# Designing a minibinder against a DUF6597 domain-containing protein

This site on a DUF6597 domain-containing protein from Bacteroidota posed a mixed chemical problem: a binder had to cover a broad patch of aliphatic and aromatic side chains while accommodating the lysines and arginines around it.

Target sequence: MSKYQISYLSKRPLARLNPLIESIWMVTNDAEQSIDGIILPDGKIDLFLFLDEQDHFEIFISGICDEPIRKPAFPKSRMFAVSFYPTAAEYLFKQSFADLRNKRHVFETHFIGFAKRI

Starting binder, 83 residues: SLKFSGYTLPINGIEYEIKSISDDGEKVTVTVDGKEKIMAIDDLVDLILEDDEDDEDDEDDLEFQRLSLYFLIVILGYIKQKQ

The two are predicted to dock like this:
Amino acid sequence: MSKYQISYLSKRPLARLNPLIESIWMVTNDAEQSIDGIILPDGKIDLFLFLDEQDHFEIFISGICDEPIRKPAFPKSRMFAVSFYPTAAEYLFKQSFADLRNKRHVFETHFIGFAKRI
Amino acid sequence: SLKFSGYTLPINGIEYEIKSISDDGEKVTVTVDGKEKIMAIDDLVDLILEDDEDDEDDEDDLEFQRLSLYFLIVILGYIKQKQ
């Protein structure tokens, strides 16, 4: 009878990372169909990893947003995220994220090591 | 475009600076005391977790923390090697 197989998990980071990271979280779609996802504004710089069983693989980082972001969840997929405080992200990456306000940057990546660990 | 400069991780008072990662996402090159060293990313994660005496009490939380650390190391290393 389960109509939706979406799960959400959110955890606080390790104590030493608390000054840098507000939360780490994951959304899993275990369904056989795509489901529209919405990422609500959280005032943070969010680093995302997306992975599914069809080798759809993306790493992207979002600047601070003031509108919900539509992000579809492909069948049998996972989206893992790290939410940074903005000043911590600027420190860690040594740059401003002002140019990414309401935008995202997709990394070029080929790292299959993520699949082994998700 | 995004840019990254090195980030150092003090582990037991020793500074690790992430320089690059291997193409398969399994190894990281770090600088320790001015010398480059190649190590498995999972070993660096273990060092970080061993040094952190937080209250992670269950296996699910530990696995989630391991994934988050792996992700951070890979991204920092990937960005660093592109600079």

The binder's second helix lay across the hydrophobic patch, and acidic residues elsewhere paired with the target's basic groups. All structures and binding changes here were computed, not measured. Each mutant was compared with the parent sequence, the best design up to that point.

1. The first mutant combined G6Y, D54K and F71M. Gly6 and Asp54 grazed the target, while Phe71 sat among target Leu47, Phe48, Leu49, Ile59, Phe80, Val82 and Phe114. With these mutations, predicted affinity held, and the parent sequence stayed. Met71 lost target Ile59 and Val82, Tyr6 reached target Leu20, and Lys54 made no lasting contact, so gains may have offset losses.

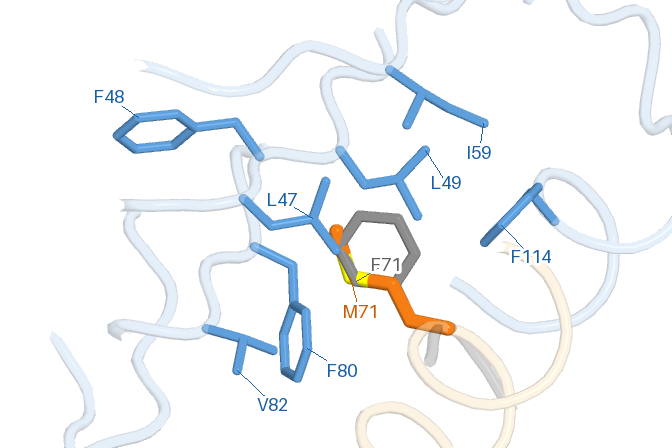
F71M beside target Leu47, Phe80 and Phe114, with the old side chain gray, the new orange and target residues blue. Throughout, dashed lines are the polar contacts of just the one model drawn; some don't hold up in repeat predictions, and the text doesn't count them.

2. I21D and D61F replaced an isoleucine resting on target Phe111 and an aspartate brushing target Lys11. In summary, the prediction was a severe setback. No reliable binding geometry emerged; placing a charge against Phe111 may have contributed.

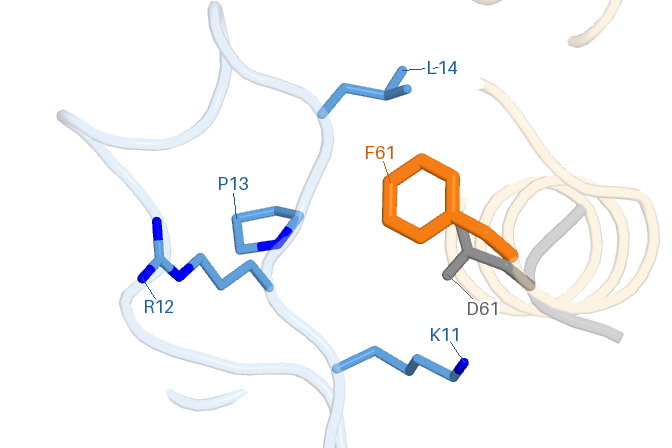
D61F near target Lys11, Arg12, Pro13 and Leu14.

3. F4R, D52E and Q65D came together. Phe4 touched target Leu92 and Phe93, the other two touched target Leu14, and Gln65 hydrogen-bonded to the target's Arg12 backbone. Their effect on modelled binding was neutral, and they were not kept. Arg4 disengaged, but Glu52 and Asp65 formed salt bridges with target Arg16 and Lys11, respectively, perhaps compensating.

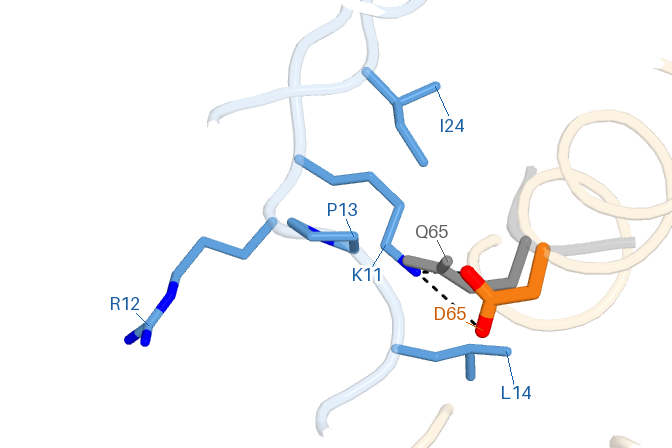
Q65D near target Lys11, Arg12 and Leu14.

4. D23W and L69Y altered a faint contact with target Phe111 and a leucine against target Leu14. Once they were introduced, the predicted interaction weakened. Trp23 found no steady partner. Tyr69 reached target Leu17 and hydrogen-bonded to Leu14's backbone, but its binder neighbours Ser68 and Tyr70 lost packing, suggesting that the ring disturbed the helix's seating.

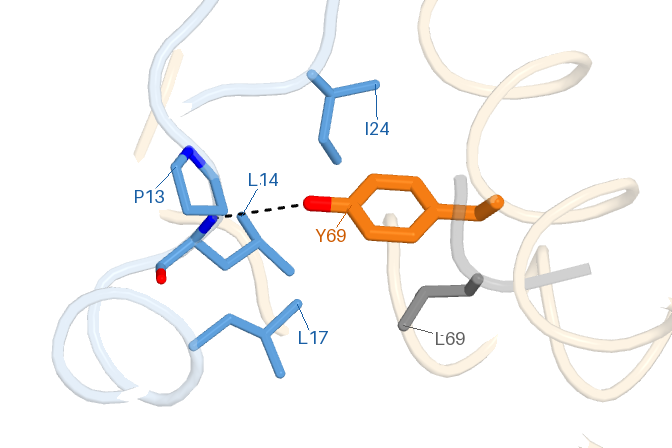
L69Y near target Leu14 and Leu17.

5. F64K and I75R replaced a ring surrounded by target Leu9, Lys11, Ile24, Trp25, Met26 and Phe80, and an isoleucine against target Leu47 and Ile59. As a result, predicted affinity decreased sharply. The binder could not be placed reliably, probably because burying charges in hydrophobic surroundings is costly.

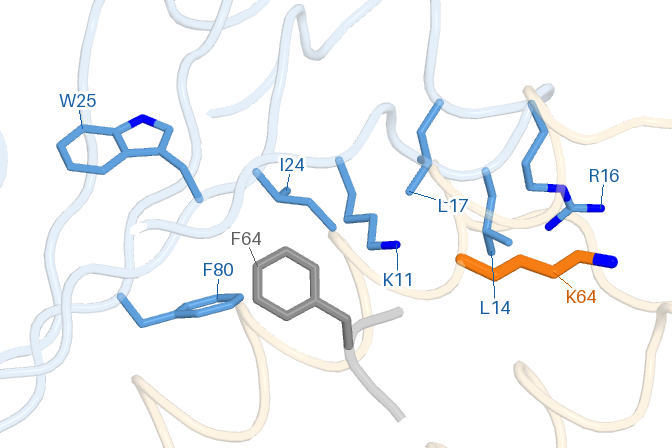
F64K, laid onto the parent's pose, near target Ile24, Trp25 and Phe80.

6. P10E, S68R and L76V changed three contacts: Pro10's backbone hydrogen bond to target Arg16, Ser68's packing with target Ile24 and Phe80, and Leu76's with target Leu92. The computed verdict was a major setback. No dependable complex formed in the model; a bulky, charged Arg68 on a nonpolar surface was one plausible cause.

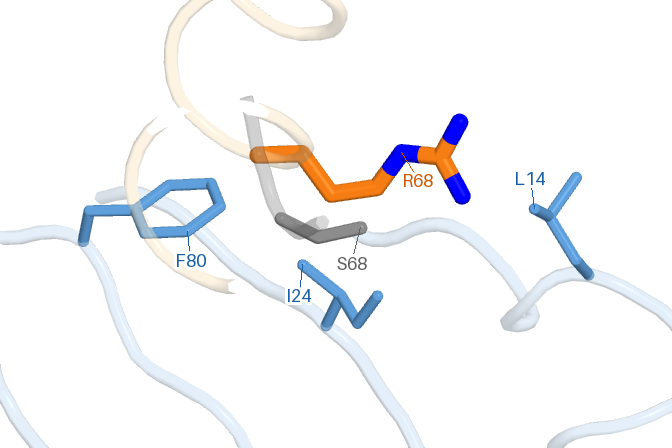
S68R near target Leu14, Ile24 and Phe80.

7. F4R, D23Y and F64T removed the rings lying against target Leu92 and Trp25, along with the aspartate near target Phe111. The effect on predicted binding was detrimental. Arg4's backbone bonded to target Lys94 and Tyr23 met target His110, but Thr64 retained only target Lys11, probably being too small to fill the pocket.

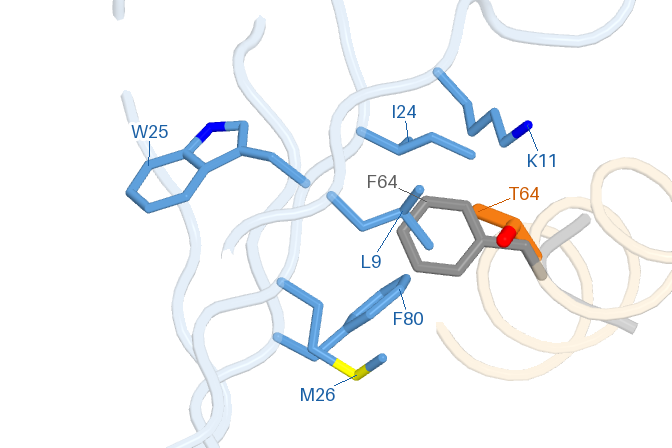
F64T near target Lys11, Ile24, Trp25 and Phe80.

8. K3F and L76F changed a lysine whose backbone bonded to target Gln95 and the leucine against target Leu92. Once both were introduced, the modelled interaction strengthened, and this mutant became the parent sequence. Phe3 had no stable contact, whereas Phe76 covered target Leu92 and Phe93, and binder Tyr70 gained a hydrogen bond to target Arg117. Broader aromatic packing may have helped.

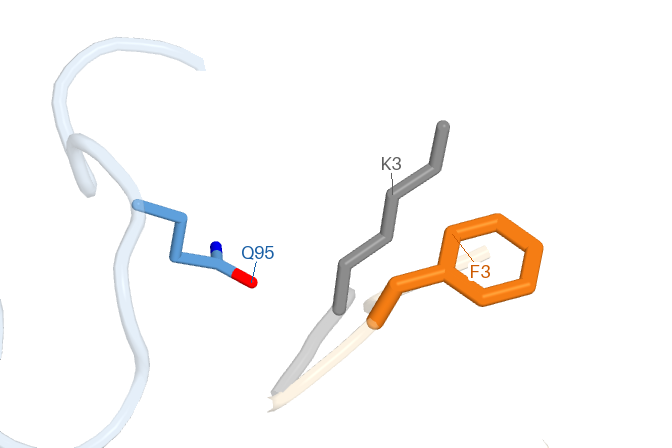
K3F near target Gln95.

9. L2P and Y70H replaced a now disengaged leucine and the tyrosine against target Gly113, Phe114 and Arg117. Expected affinity held, and neither mutation was retained. Pro2 met target Tyr91. His70 lost Gly113 and the hydrogen bond but still lay against Phe114 and Arg117, suggesting that another polar ring could serve.

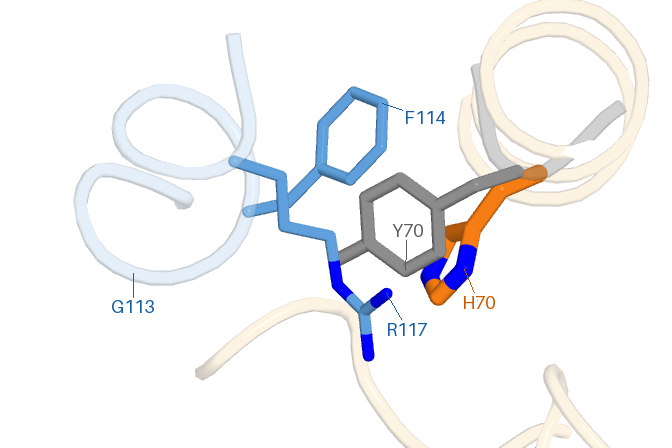
Y70H near target Gly113, Phe114 and Arg117.

10. P10K, S68L and F71M altered the proline bonded to target Arg16, the serine against target Ile24 and Phe80, and the ring beside target Leu47. In sum, the prediction was an improvement, and all three were carried forward. Lys10 only grazed Arg16, Met71 kept much of the ring's packing, and Leu68 engaged target Ile21, Ile24 and Val82. Leucine plausibly suited this greasy surface better than serine, although no mutant isolated it.

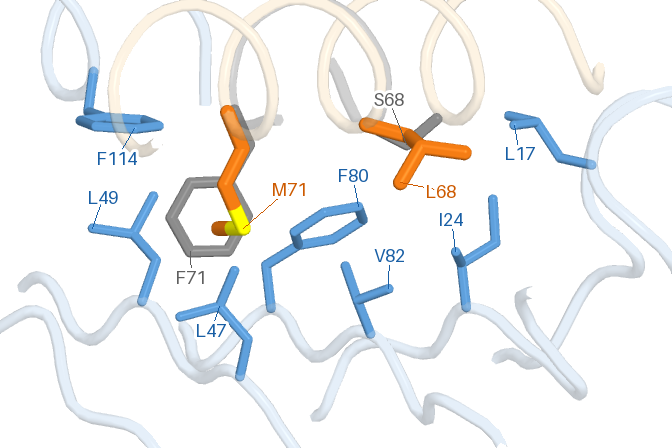
F71M and S68L among target Ile24, Leu47, Val82 and Phe114.

11. D61E and Y70I changed an aspartate now salt-bridged to target Lys11 and the tyrosine bonded to target Arg117. Their computed effect on binding was strongly detrimental. Glu61 merely skimmed target Lys11 and Arg12, and Ile70 kept only target Phe114. Either lost polar interaction could have mattered.

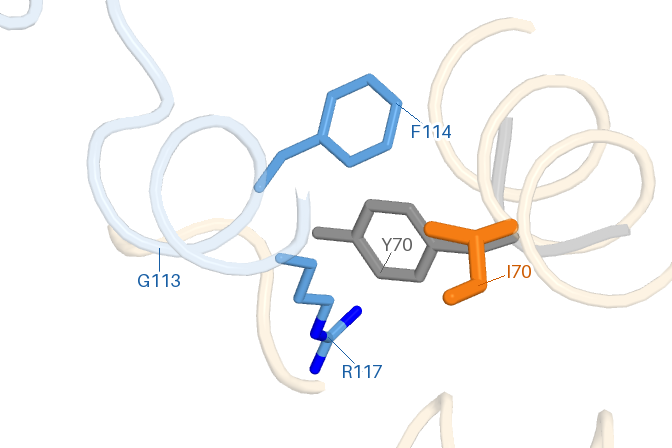
Y70I near target Gly113, Phe114 and Arg117.

12. I21M and Q65I replaced the isoleucine on target Phe111 and a glutamine bonded to the backbones of target Arg12 and Leu14. With both in place, the predicted interaction weakened greatly. The binder's position became uncertain; isoleucine's inability to make glutamine's hydrogen bonds offered one explanation.

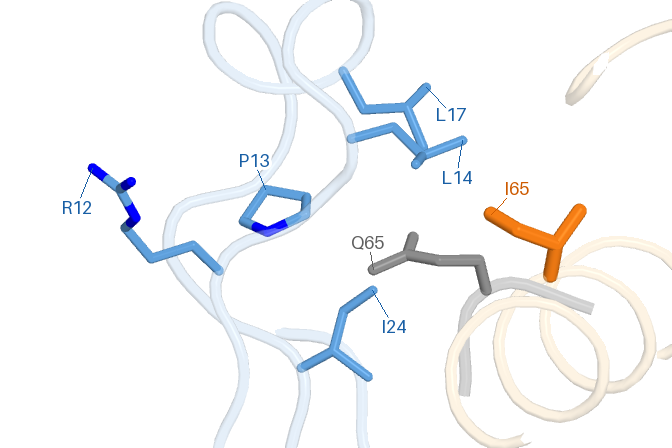
Q65I near target Arg12, Pro13 and Leu14.

13. S5M and M71Y changed a serine loosely adjoining target Tyr91 and the methionine among target Leu47, Leu49, Phe80 and Phe114. As a result, modelled affinity decreased. Met5 remained peripheral, while Tyr71 left most of that pocket and bonded to the backbones of target Ala115 and Arg117. Since phenylalanine had fitted, the hydroxyl seemed a likelier difficulty than the ring.

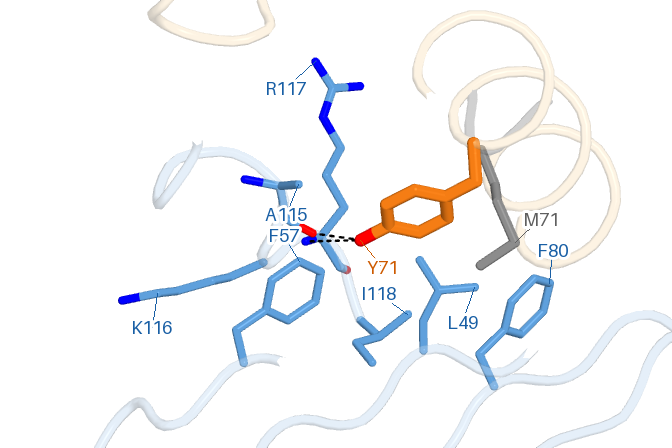
M71Y near target Leu49, Phe57, Ala115 and Arg117.

14. F3R and D24K replaced a ring now resting on target Leu17 and an aspartate skirting target Ile112 and Gly113. Overall, the prediction was a setback. Lys24 made backbone hydrogen bonds to both, but Arg3 disengaged, and binder Glu26 and Tyr70 lost polar links to target Arg117. Those losses apparently outweighed the gains.

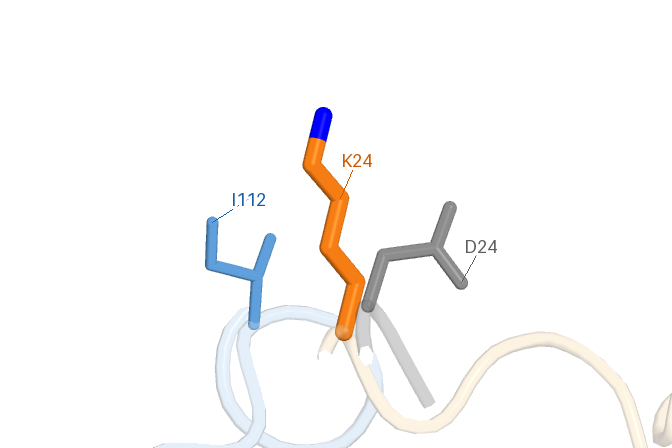
D24K near target Ile112.

15. G6V and L67W enlarged a glycine near target Leu92 and a leucine against target Phe80 and Ile118. The effect on predicted binding was severely detrimental. Val6 brushed target Tyr91. Trp67 added target Leu49 and Arg117, while binder Met71 lost its contact with that leucine, hinting at crowding.

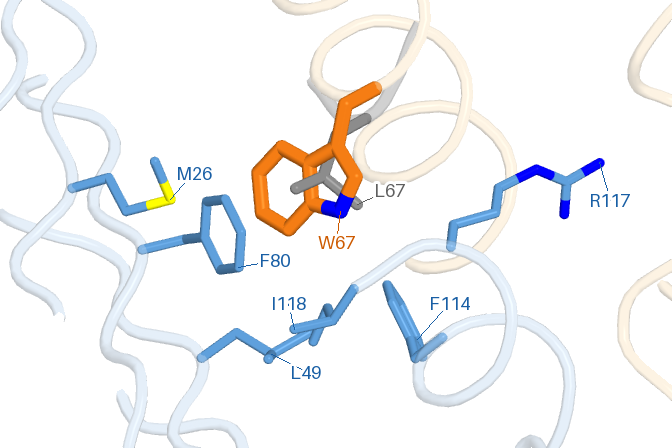
L67W among target Leu49, Phe80, Arg117 and Ile118.

16. L49W and D51E altered the binder's own Leu49, against target Leu14, and an aspartate salt-bridged to target Arg16. Once they were introduced, the computed interaction weakened. Both contacts survived, although binder Asp52 slipped off Leu14; the contacts did not clearly explain the decline.

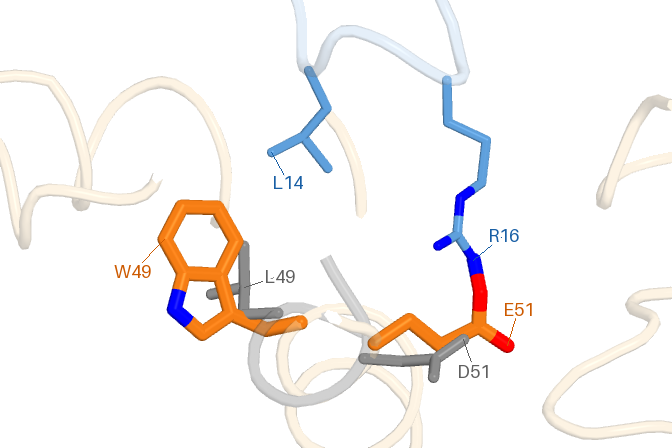
L49W and D51E near target Leu14 and Arg16.

17. Q65M, L67W and F76R changed helix residues touching, respectively, the target's Arg12–Leu14 loop, its Phe80 and Ile118, and its Leu92 and Phe93. Predicted affinity consequently fell steeply. No trustworthy arrangement was found, and lost hydrogen bonds, crowding and buried charge were all possible causes.

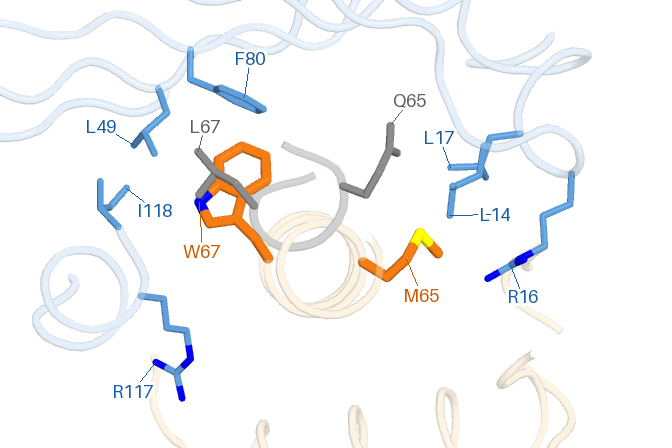
Q65M and L67W near target Leu14, Phe80 and Ile118.

18. F64L and Y78F trimmed the ring beside target Trp25 and a tyrosine that touched target Phe107, Thr109 and Phe111 and bonded to target Glu108's backbone. The modelled result was a setback. Leu64 lost Trp25, and Phe78 lost Phe107 and the hydrogen bond, so either trim could have been responsible.

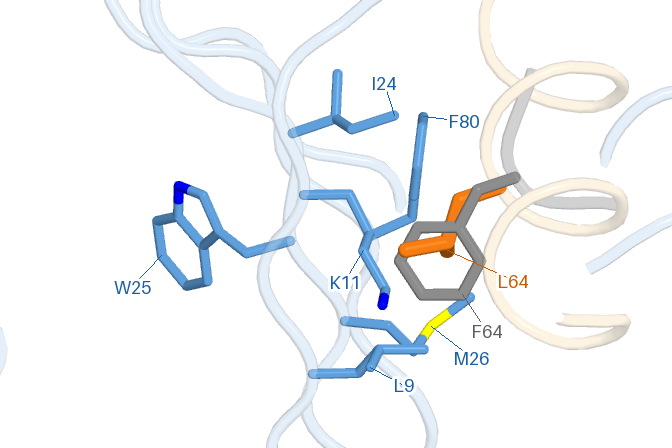
F64L among target Leu9, Ile24, Trp25 and Phe80.

19. L2R and K10A replaced a leucine now against target Arg16 and Leu17 and a lysine grazing that arginine. Their effect on predicted binding was favorable, and both were kept. Arg2 and Ala10 scarcely touched the target, but binder Asp58 gained a salt bridge to target Lys11, and binder Leu68 reached target Pro13. The benefit may have been indirect, or reflected less repulsion near Arg16.

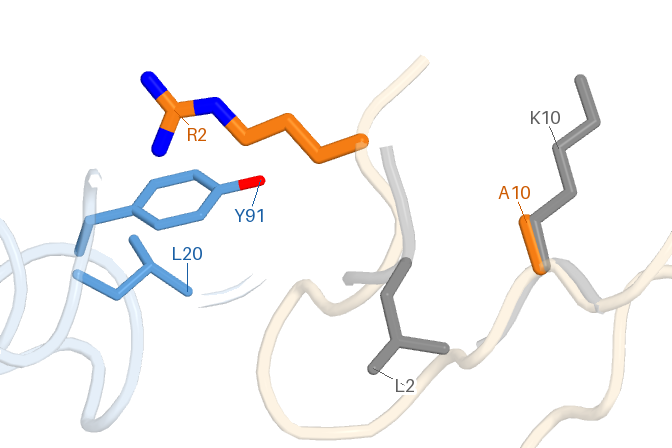
L2R and K10A with target Leu20 and Tyr91, the old binder laid onto the new pose.

The best design carried L2R, K3F, P10A, S68L, F71M and L76F. It had a confidently modelled interface and was predicted to bind far better than the starting binder.

Final sequence: SRFFSGYTLAINGIEYEIKSISDDGEKVTVTVDGKEKIMAIDDLVDLILEDDEDDEDDEDDLEFQRLLLYMLIVIFGYIKQKQ

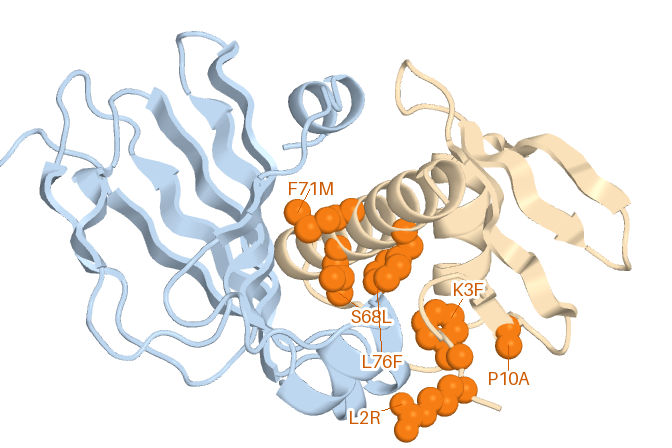
The final complex, with the target pale blue, the binder pale orange and side chains differing from the start as orange spheres.

For this target, the predictions favored a helix with a closely fitted hydrophobic face, although mutations always came in groups and individual preferences remained inferences. On the binder, that meant phenylalanine at 64 and 76, leucine at 67, 68 and 69, methionine or phenylalanine at 71, and isoleucine at 75, supported by Ile21 on a strand. At the margins, they favored a polar residue at 65, tyrosine or histidine at 70, and tyrosine at 78, with acidic side chains facing target Lys11, Arg16, Lys116 and Arg117.

They disfavored designs that put charge on the hydrophobic face, shrank binder position 64, made 65 nonpolar, or placed tryptophan at 67 or tyrosine at 71. Extra contacts did not guarantee better predicted binding when neighbouring residues lost theirs.